Side-chain changes in a nanobody designed against a putative pre-16S rRNA nuclease

The starting design is a 118-residue nanobody (VHH). Its target is a putative pre-16S rRNA nuclease from Gammaproteobacteria, possibly a single domain of that protein. All structures and binding effects described here come from calculation, with no experimental measurement.

Target sequence: MIVIGLDFGLKHLGVSVGDTHSCVANPVGSIYSKSNNFFVKLDAIIRQWCPALIVIGMPLNADGTKQPLSGLVTQFGNQCKERYNLNIEYVDERWTTVEAKAQLFAEGGVKKLDKSLIDAASAQIILQQWFDINSRKS

Starting nanobody sequence: QVQLVESGGGLVRPGGSLRLSCAASGSISNIIYMGWYRQAPGKQRELVARILTIGLTDYADSVKGRFTISRDNAKNAVYLQMNSLKPEDTAVYYCNARILRDLPPDYWGQGTQVTVSS

Predicted structure:
């Protein structure tokens, strides 16, 4: 099944795509919205890939308590579920390692990336973590 | 099940320009992004530029500001406009496509030679 991974922020939405057969997450892009309304461009991505599942990164404090952004992520996820009639799953971002981020950036060398590339790579890491967790169940 | 056909390589003087083209055919609906890599003699293949599904571009630092990647969705083609060419840009340039669901996920063209020399 096709899965979309999202890195939610107040003005930027990182987007990734993968398939459960390959278990490989790929960057798609970054959506900018000054008003925090990503749905115009996200609708087109959902129509293109027809995913069965959306996965969203959940920012949490180290002790597992919610941050202010955590509530906005949940609210955004509920909007996606209602709009697209898709299941929404969350990935706990506390366990995303510095080594995993460094690995993805090292493929292009250690270099400055623009904000949109960083957002797309973050969404890729979130989705790859979801694949890694679910592949352990087999 | 994606075929990539490259064109546009050649010999050019320093400061000159070339435009590479790559047309994709076959199972093109599964393409996530396309791009260009290059390999100089005795060096590893390196990313030059790629264009992601929603138009986000990613360039190697050595070509930024000189090279421009673009996509024609109607033709399923990508182009690399190479301006202000330098001798260090001399390499075989490979078209690449990243495919959803395929293992391995990357498809490659046969390569086109670019030579920058006086």
């Amino acid at each position: 099944m096709i899965v979309i991974g999202l890195d939610f922020g107040l003005k930027h939405l990182g987007v990734s795509v993968g398939d459960t057969h390959s278990c490989v997450a790929n960057p798609v892009g970054s959506i900018y919205s000054k008003s925090n309304n990503f749905f115009v461009k996200l609708d087109a991505i959902i129509r293109q890939w027809c995913p069965a599942l959306i996965v969203i990164g959940m920012p949490l404090n180290a002790d597992g308590t919610k941050q202010p952004l955590s509530g906005l992520v949940t609210q955004f996820g509920n909007q996606c579920k209602e709009r697209y009639n898709l299941n929404i799953e969350y990935v706990d971002e506390r366990w995303t390692t510095v080594e995993a981020k460094a690995q993805l950036f090292a493929e292009g060398g250690v270099k400055k990336l623009d904000k949109s590339l960083i957002d797309a790579a973050s969404a890729q890491i979130i989705l790859q973590q979801w694949f890694d967790i679910n592949s352990r169940k087999s | 099940q994606v075929q990539l056909v490259e064109s546009g390589g050649g010999l050019v003087r320093p400061g000159g320009s070339l435009r590479l083209s790559c047309a994709a055919s076959g199972s093109i609906s599964n393409i996530i992004y396309m791009g260009w890599y290059r390999q100089a003699p005795g060096k590893q293949r390196e990313l030059v530029a790629r264009i992601l599904t929603i138009g986000l571009t990613d360039y190697a630092d050595s070509v930024k500001g000189r090279f421009t990647i673009s996509r024609d969705n109607a033709k399923n083609a990508v182009y690399l406009q190479m301006n202000s060419l330098k001798p260090e840009d001399t390499a075989v340039y490979y078209c690449n496509a990243r495919i959803l669901r395929d293992l391995p996920p990357d498809y490659w063209g046969q390569g086109t030679q670019v030579t920058v020399s006086s």

Residues are numbered sequentially along each chain, without an antibody numbering scheme. In the starting model, binder CDR2 lies along the target strand running from N26 to I31 and also reaches target K111 and the helical residues S116 and L117. CDR1 meets target V17, N26, P27 and W49. CDR3 covers target I2, G18, S22 and W49, with a hydrogen bond from binder R98 to target N26 and a salt bridge from binder R101 to target D19. Each mutant is made from, and compared with, the best design so far, called the template. All changes are in the binder.

Mutant 1. G55D and L56T alter neighboring CDR2 positions. G55 has no stable contact with the target, while L56 rests against target S116 and L117. Predicted binding is improved, and this mutant becomes the template. D55 also makes no lasting contact, but T56 keeps the helix contacts and hydrogen-bonds to the backbone of target S30. Binder T53 and I54 now form main-chain hydrogen bonds with target V28, and I54 reaches target V15. The pair probably seats the loop more closely along the strand, though the gain cannot be assigned to either change.

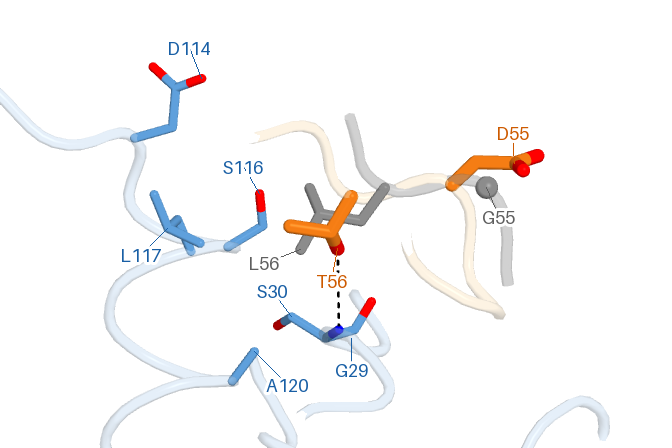
G55D and L56T near target G29, S30, S116 and L117, with old side chains in gray, new ones in orange and target residues in blue. These views use one predicted model apiece and draw its polar contacts as dashes; the text goes by what most predictions agree on, which may be fewer bonds.

Mutant 2. I54N in CDR2 is combined with L100Y in CDR3. I54 sits among target V15, V28, G29, I31 and I45, and L100 lies against target I2, G18 and W49. Predicted binding is sharply reduced. The calculation finds no reliable placement for the binder, so new contacts cannot be read. A polar amide in a hydrophobic patch and a bulky ring in place of leucine are both plausible causes.

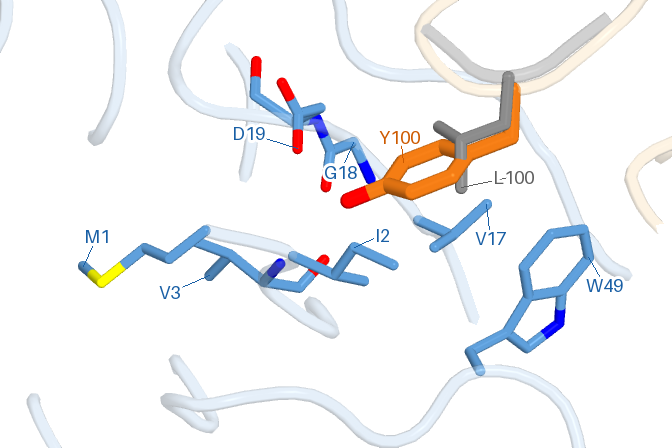
L100Y overlaid on the template's pose, with target I2, V17, G18, D19 and W49.

Mutant 3. I54P replaces the same isoleucine, whose main chain hydrogen-bonds to target V28 while its side chain meets the hydrophobic patch. The mutant is a much poorer predicted binder, and its position on the target is uncertain. Proline has no backbone NH, restricts the loop's shape and has a shorter reach, so it probably compromises both roles.

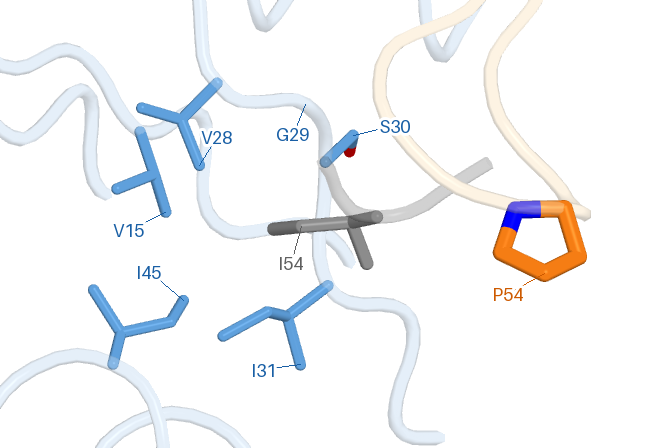
I54P overlaid on the template's pose, with target V15, V28, I31 and I45.

Mutant 4. N30L changes a CDR1 residue that only grazes target W49. Predicted binding is essentially unchanged, and the template is retained. The leucine makes the same marginal contact, suggesting that this position is too peripheral for added hydrophobicity to count.

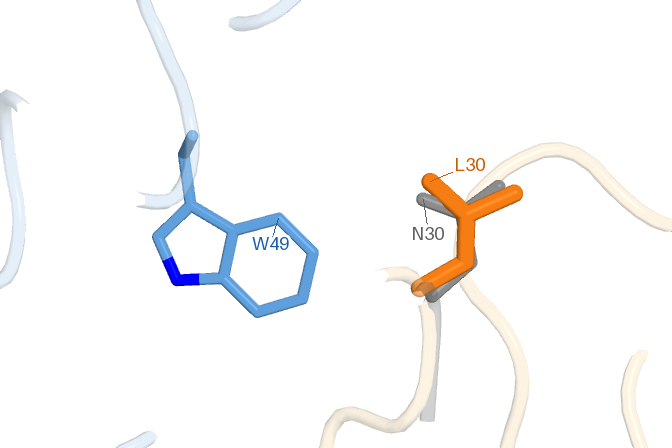
N30L beside target W49.

Mutant 5. Y33F removes the hydroxyl from a CDR1 tyrosine that leans on target P27. The mutant comes out about level in the prediction and is not carried forward. F33 keeps the proline contact, so the ring appears to be the useful part of the residue.

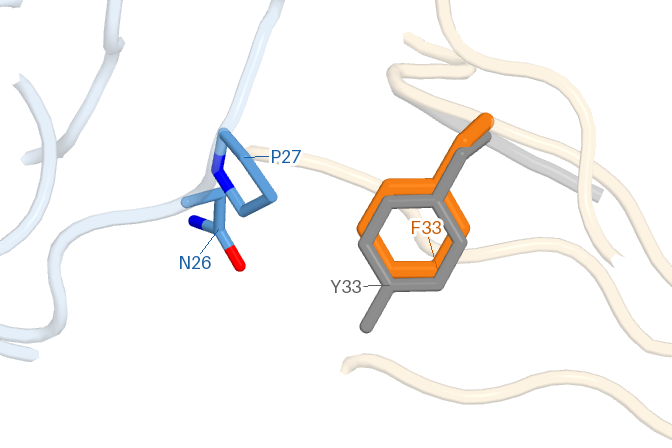
Y33F with target N26 and P27.

Mutant 6. Y33R puts a long, charged side chain at the same contact with target P27. This change is predicted to diminish binding. R33 does not engage the target consistently, and the contacts of binder I32 with target V17, binder R98 with target N26 and binder L103 with target S22 disappear. An aromatic ring on the proline, which both tyrosine and phenylalanine supply, may help hold CDR1 and CDR3 in place.

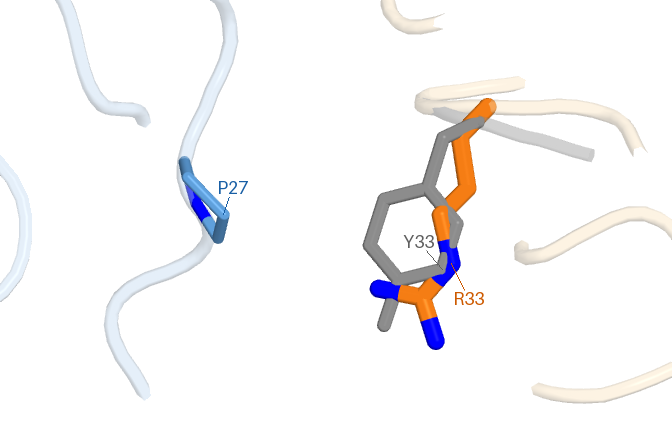
Y33R beside target P27.

Mutant 7. L52I swaps a CDR2 leucine for its isomer where it contacts target P27 and V28. The mutant falls far behind in the prediction, with no dependable binding arrangement. Size and hydrophobicity are preserved, so shape is the likely issue: isoleucine branches next to the backbone and may crowd the strand or distort the loop.

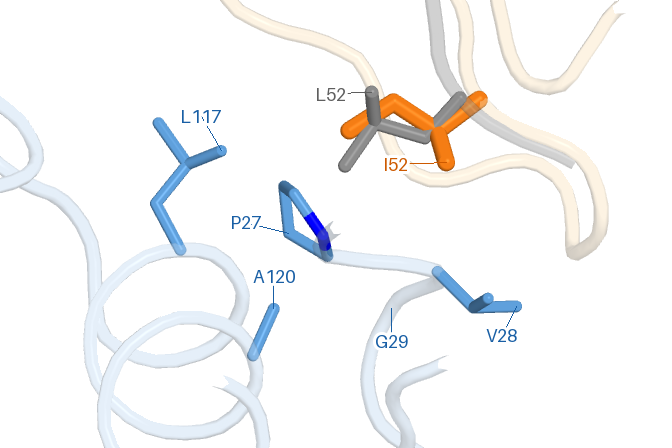
L52I with target P27, V28, G29, L117 and A120.

Mutant 8. I54D introduces a negative charge where the isoleucine meets target V15, V28, I31 and I45. It is strongly disfavored by the calculation, which does not settle on a bound structure. Removing a carboxylate from water is costly, and these nonpolar side chains offer nothing to compensate.

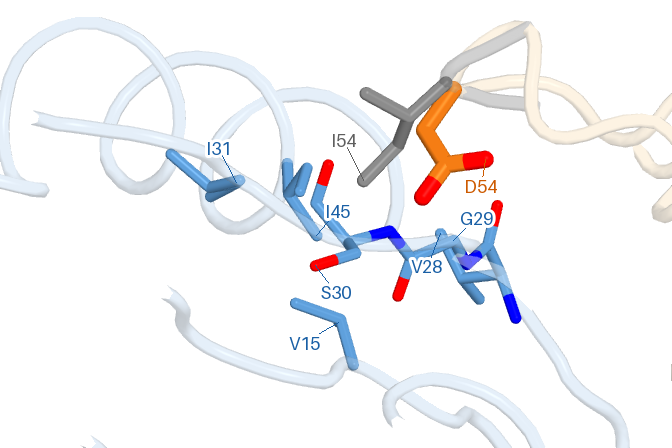
I54D overlaid on the template's pose, with target V15, V28, I31 and I45.

Mutant 9. I54L is paired with L100H. The original residues occupy separate patches, I54 around target V15, V28 and I45, and L100 around target I2, G18 and W49. Predicted binding is greatly reduced, and the complex cannot be modelled with confidence. Altered branching at 54 or a polar ring at 100 could be responsible, and this mutant alone cannot distinguish them.

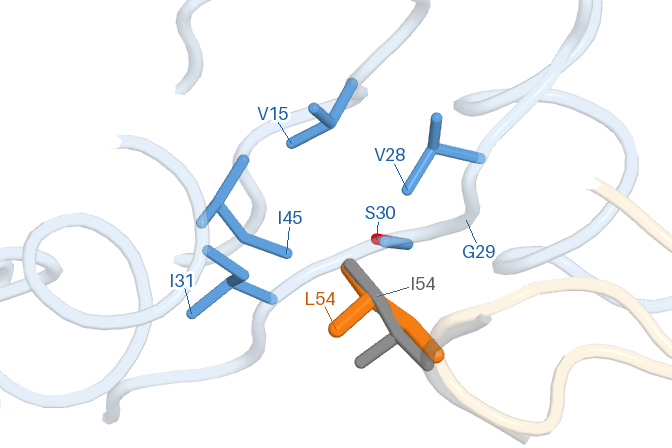
I54L with target V15, V28, S30, I31 and I45.

Mutant 10. I54Q places a longer, neutral polar side chain at the position facing target V15, V28 and I45. The result is a poorer predicted binder. Q54 has no persistent contact, and neighboring binder T53 loses both its packing and its main-chain hydrogen bond with target V28. A nonpolar side chain at 54 seems to be needed to hold this stretch of CDR2 against the strand.

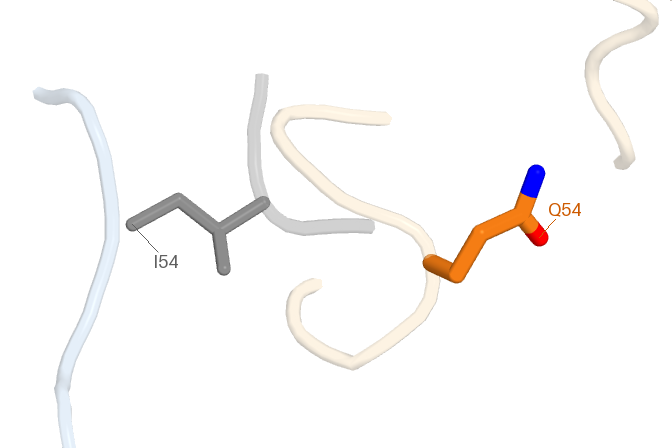
I54Q with the template overlaid on the mutant's pose and no target residue near enough to be drawn.

Mutant 11. R50S shortens a CDR2 arginine that makes only glancing contact with target P27. The change is predicted to diminish binding severely, and no credible docking emerges. So light a contact does not explain the loss. The arginine may support neighboring binder residues, but that is conjecture.

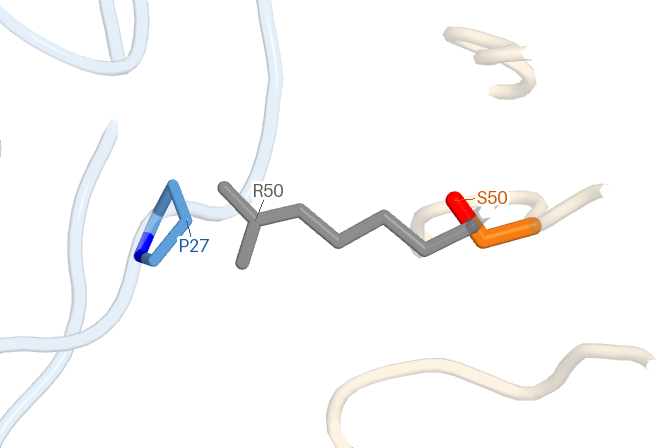
R50S beside target P27.

Mutant 12. I54L is made on its own, at the isoleucine that contacts target V15, V28, G29, I31 and I45. It comes out ahead in the prediction and becomes the template. L54 keeps those contacts and the main-chain hydrogen bond to target V28, and also touches target S30. Leucine probably fits the patch better while remaining nonpolar. The result also points to L100H as the damaging change in mutant 9.

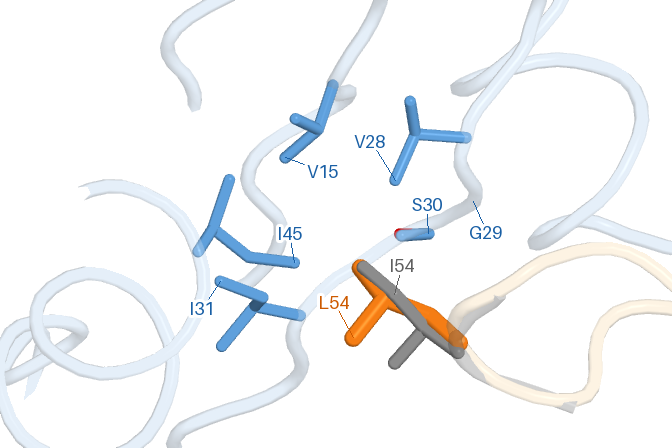
I54L among target V15, V28, G29, S30, I31 and I45.

Mutant 13. D58G removes a CDR2 side chain that forms a salt bridge with target K111 and lies against target L117. Predicted binding is reduced. Glycine cannot pair with the lysine and only brushes the leucine. The lost charge pair is a likely cause, perhaps together with added backbone flexibility.

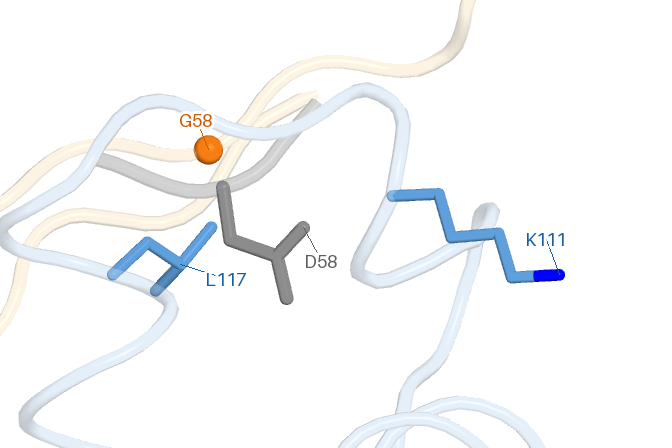
D58G with target K111 and L117.

Mutant 14. L54H and T56N are introduced together. L54 occupies the hydrophobic patch beside target V28, and in the current template T56 hydrogen-bonds to target S116 and contacts target L117. The calculation strongly disfavors this pair. H54 leaves the strand and touches only target K41 and I45, while N56 gives up the helix for target G29 and a hydrogen bond to the backbone of target S30. The displaced histidine fits the pattern of polar residues at 54, but T56N may share the blame.

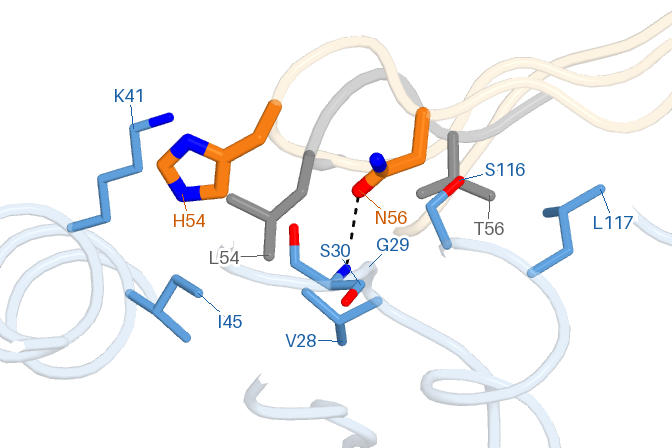
L54H and T56N with target V28, G29, S30, K41, I45, S116 and L117.

Mutant 15. T53W enlarges a CDR2 residue whose only partner is target V28, through packing and a main-chain hydrogen bond. The change is predicted to boost binding, and the mutant becomes the template. W53 keeps both interactions and extends to target A44, I45, Q48 and W49, while binder S29 gains a backbone hydrogen bond to target Q48. The broad indole ring probably helps by covering a helix face that threonine cannot reach.

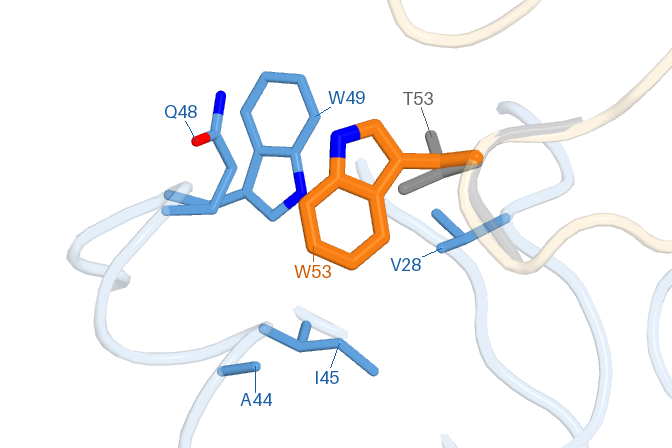
T53W with target V28, A44, I45, Q48 and W49.

Mutant 16. L52R is combined with the reversion W53T. L52 contacts target P27 and V28, and W53 spans target V28 and the adjacent helix. This mutant is a far poorer predicted binder. R52 hydrogen-bonds to the backbone of target P27 and still touches V28, and binder L100 picks up target D19. However, T53 no longer reaches the helix, and neither it nor L54 retains a main-chain bond to target V28. Binder S29 and Y33 also lose target Q48 and P27, respectively. Earlier templates keep the strand pairing with T53, so the arginine probably disrupts it, adding to the cost of removing tryptophan.

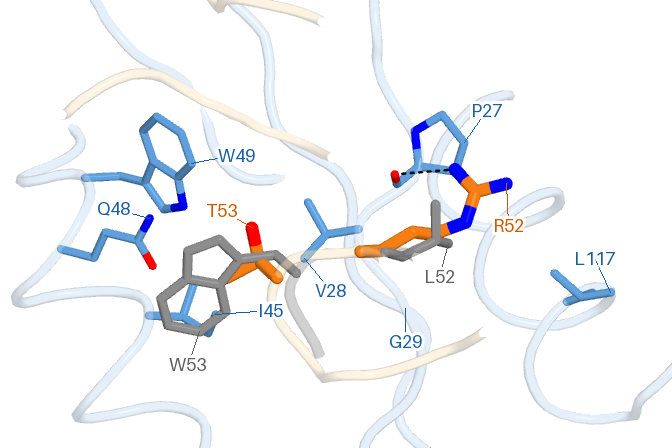
L52R and W53T with target P27, V28, I45, Q48 and W49.

Mutant 17. I32H changes a CDR1 residue lodged among target V17, N26 and W49. The mutant comes out far behind in the prediction. H32 retains only target N26, and binder Y33, L100 and L103 lose their contacts with target P27, W49 and S22, respectively. The polar ring probably fits poorly between valine and tryptophan, unsettling CDR3 as well as CDR1.

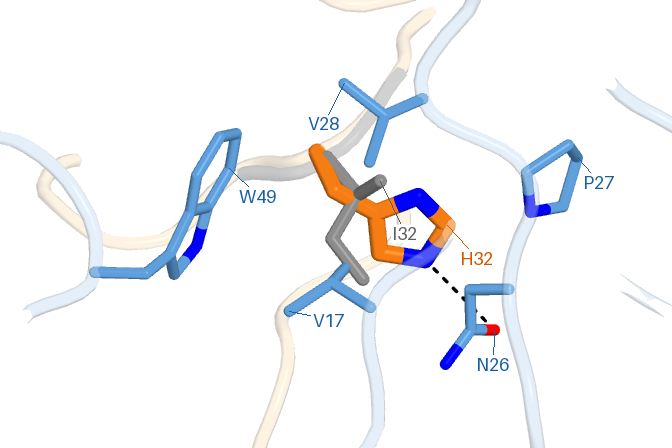
I32H with target V17, N26, P27, V28 and W49.

The best design overall is mutant 15, which carries T53W, I54L, G55D and L56T. Its predicted binding is greatly improved over the starting design, and its interface is modelled with confidence.

Final nanobody sequence: QVQLVESGGGLVRPGGSLRLSCAASGSISNIIYMGWYRQAPGKQRELVARILWLDTTDYADSVKGRFTISRDNAKNAVYLQMNSLKPEDTAVYYCNARILRDLPPDYWGQGTQVTVSS

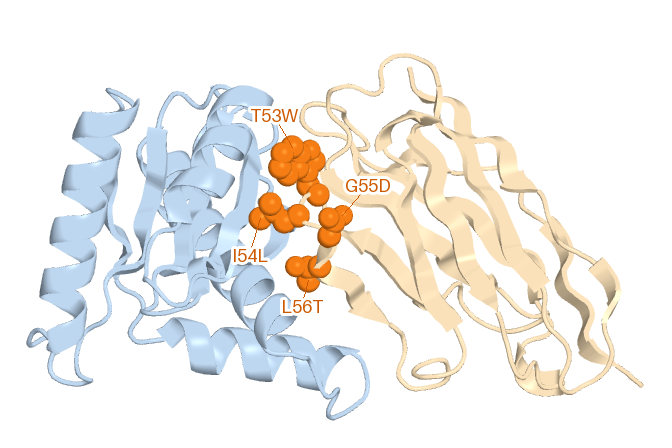
The final complex, with the target in pale blue, the binder in pale orange and side chains that differ from the start as orange spheres.

For this target, the predictions favor a CDR2 that pairs its main chain with target V28 and covers the nonpolar surface around it. They favor leucine at binder position 52, tryptophan at 53 to reach the helix bearing target I45 and W49, and an aliphatic side chain at 54, with leucine ahead of isoleucine. Elsewhere in the binder they favor isoleucine at 32 and leucine at 100, both against target W49, and an aromatic ring at 33 against target P27. Position 30 tolerates either asparagine or leucine.

Among polar residues, the calculation favors keeping binder D58 opposite target K111, and binder R50 despite its slight contact. Binder D55 and T56 are supported only as a pair, and the bonds from binder R98 and R101 to target N26 and D19 are present in the final model but untested. The changes disfavored are polar or charged side chains at the hydrophobic positions, proline at 54 and isoleucine at 52.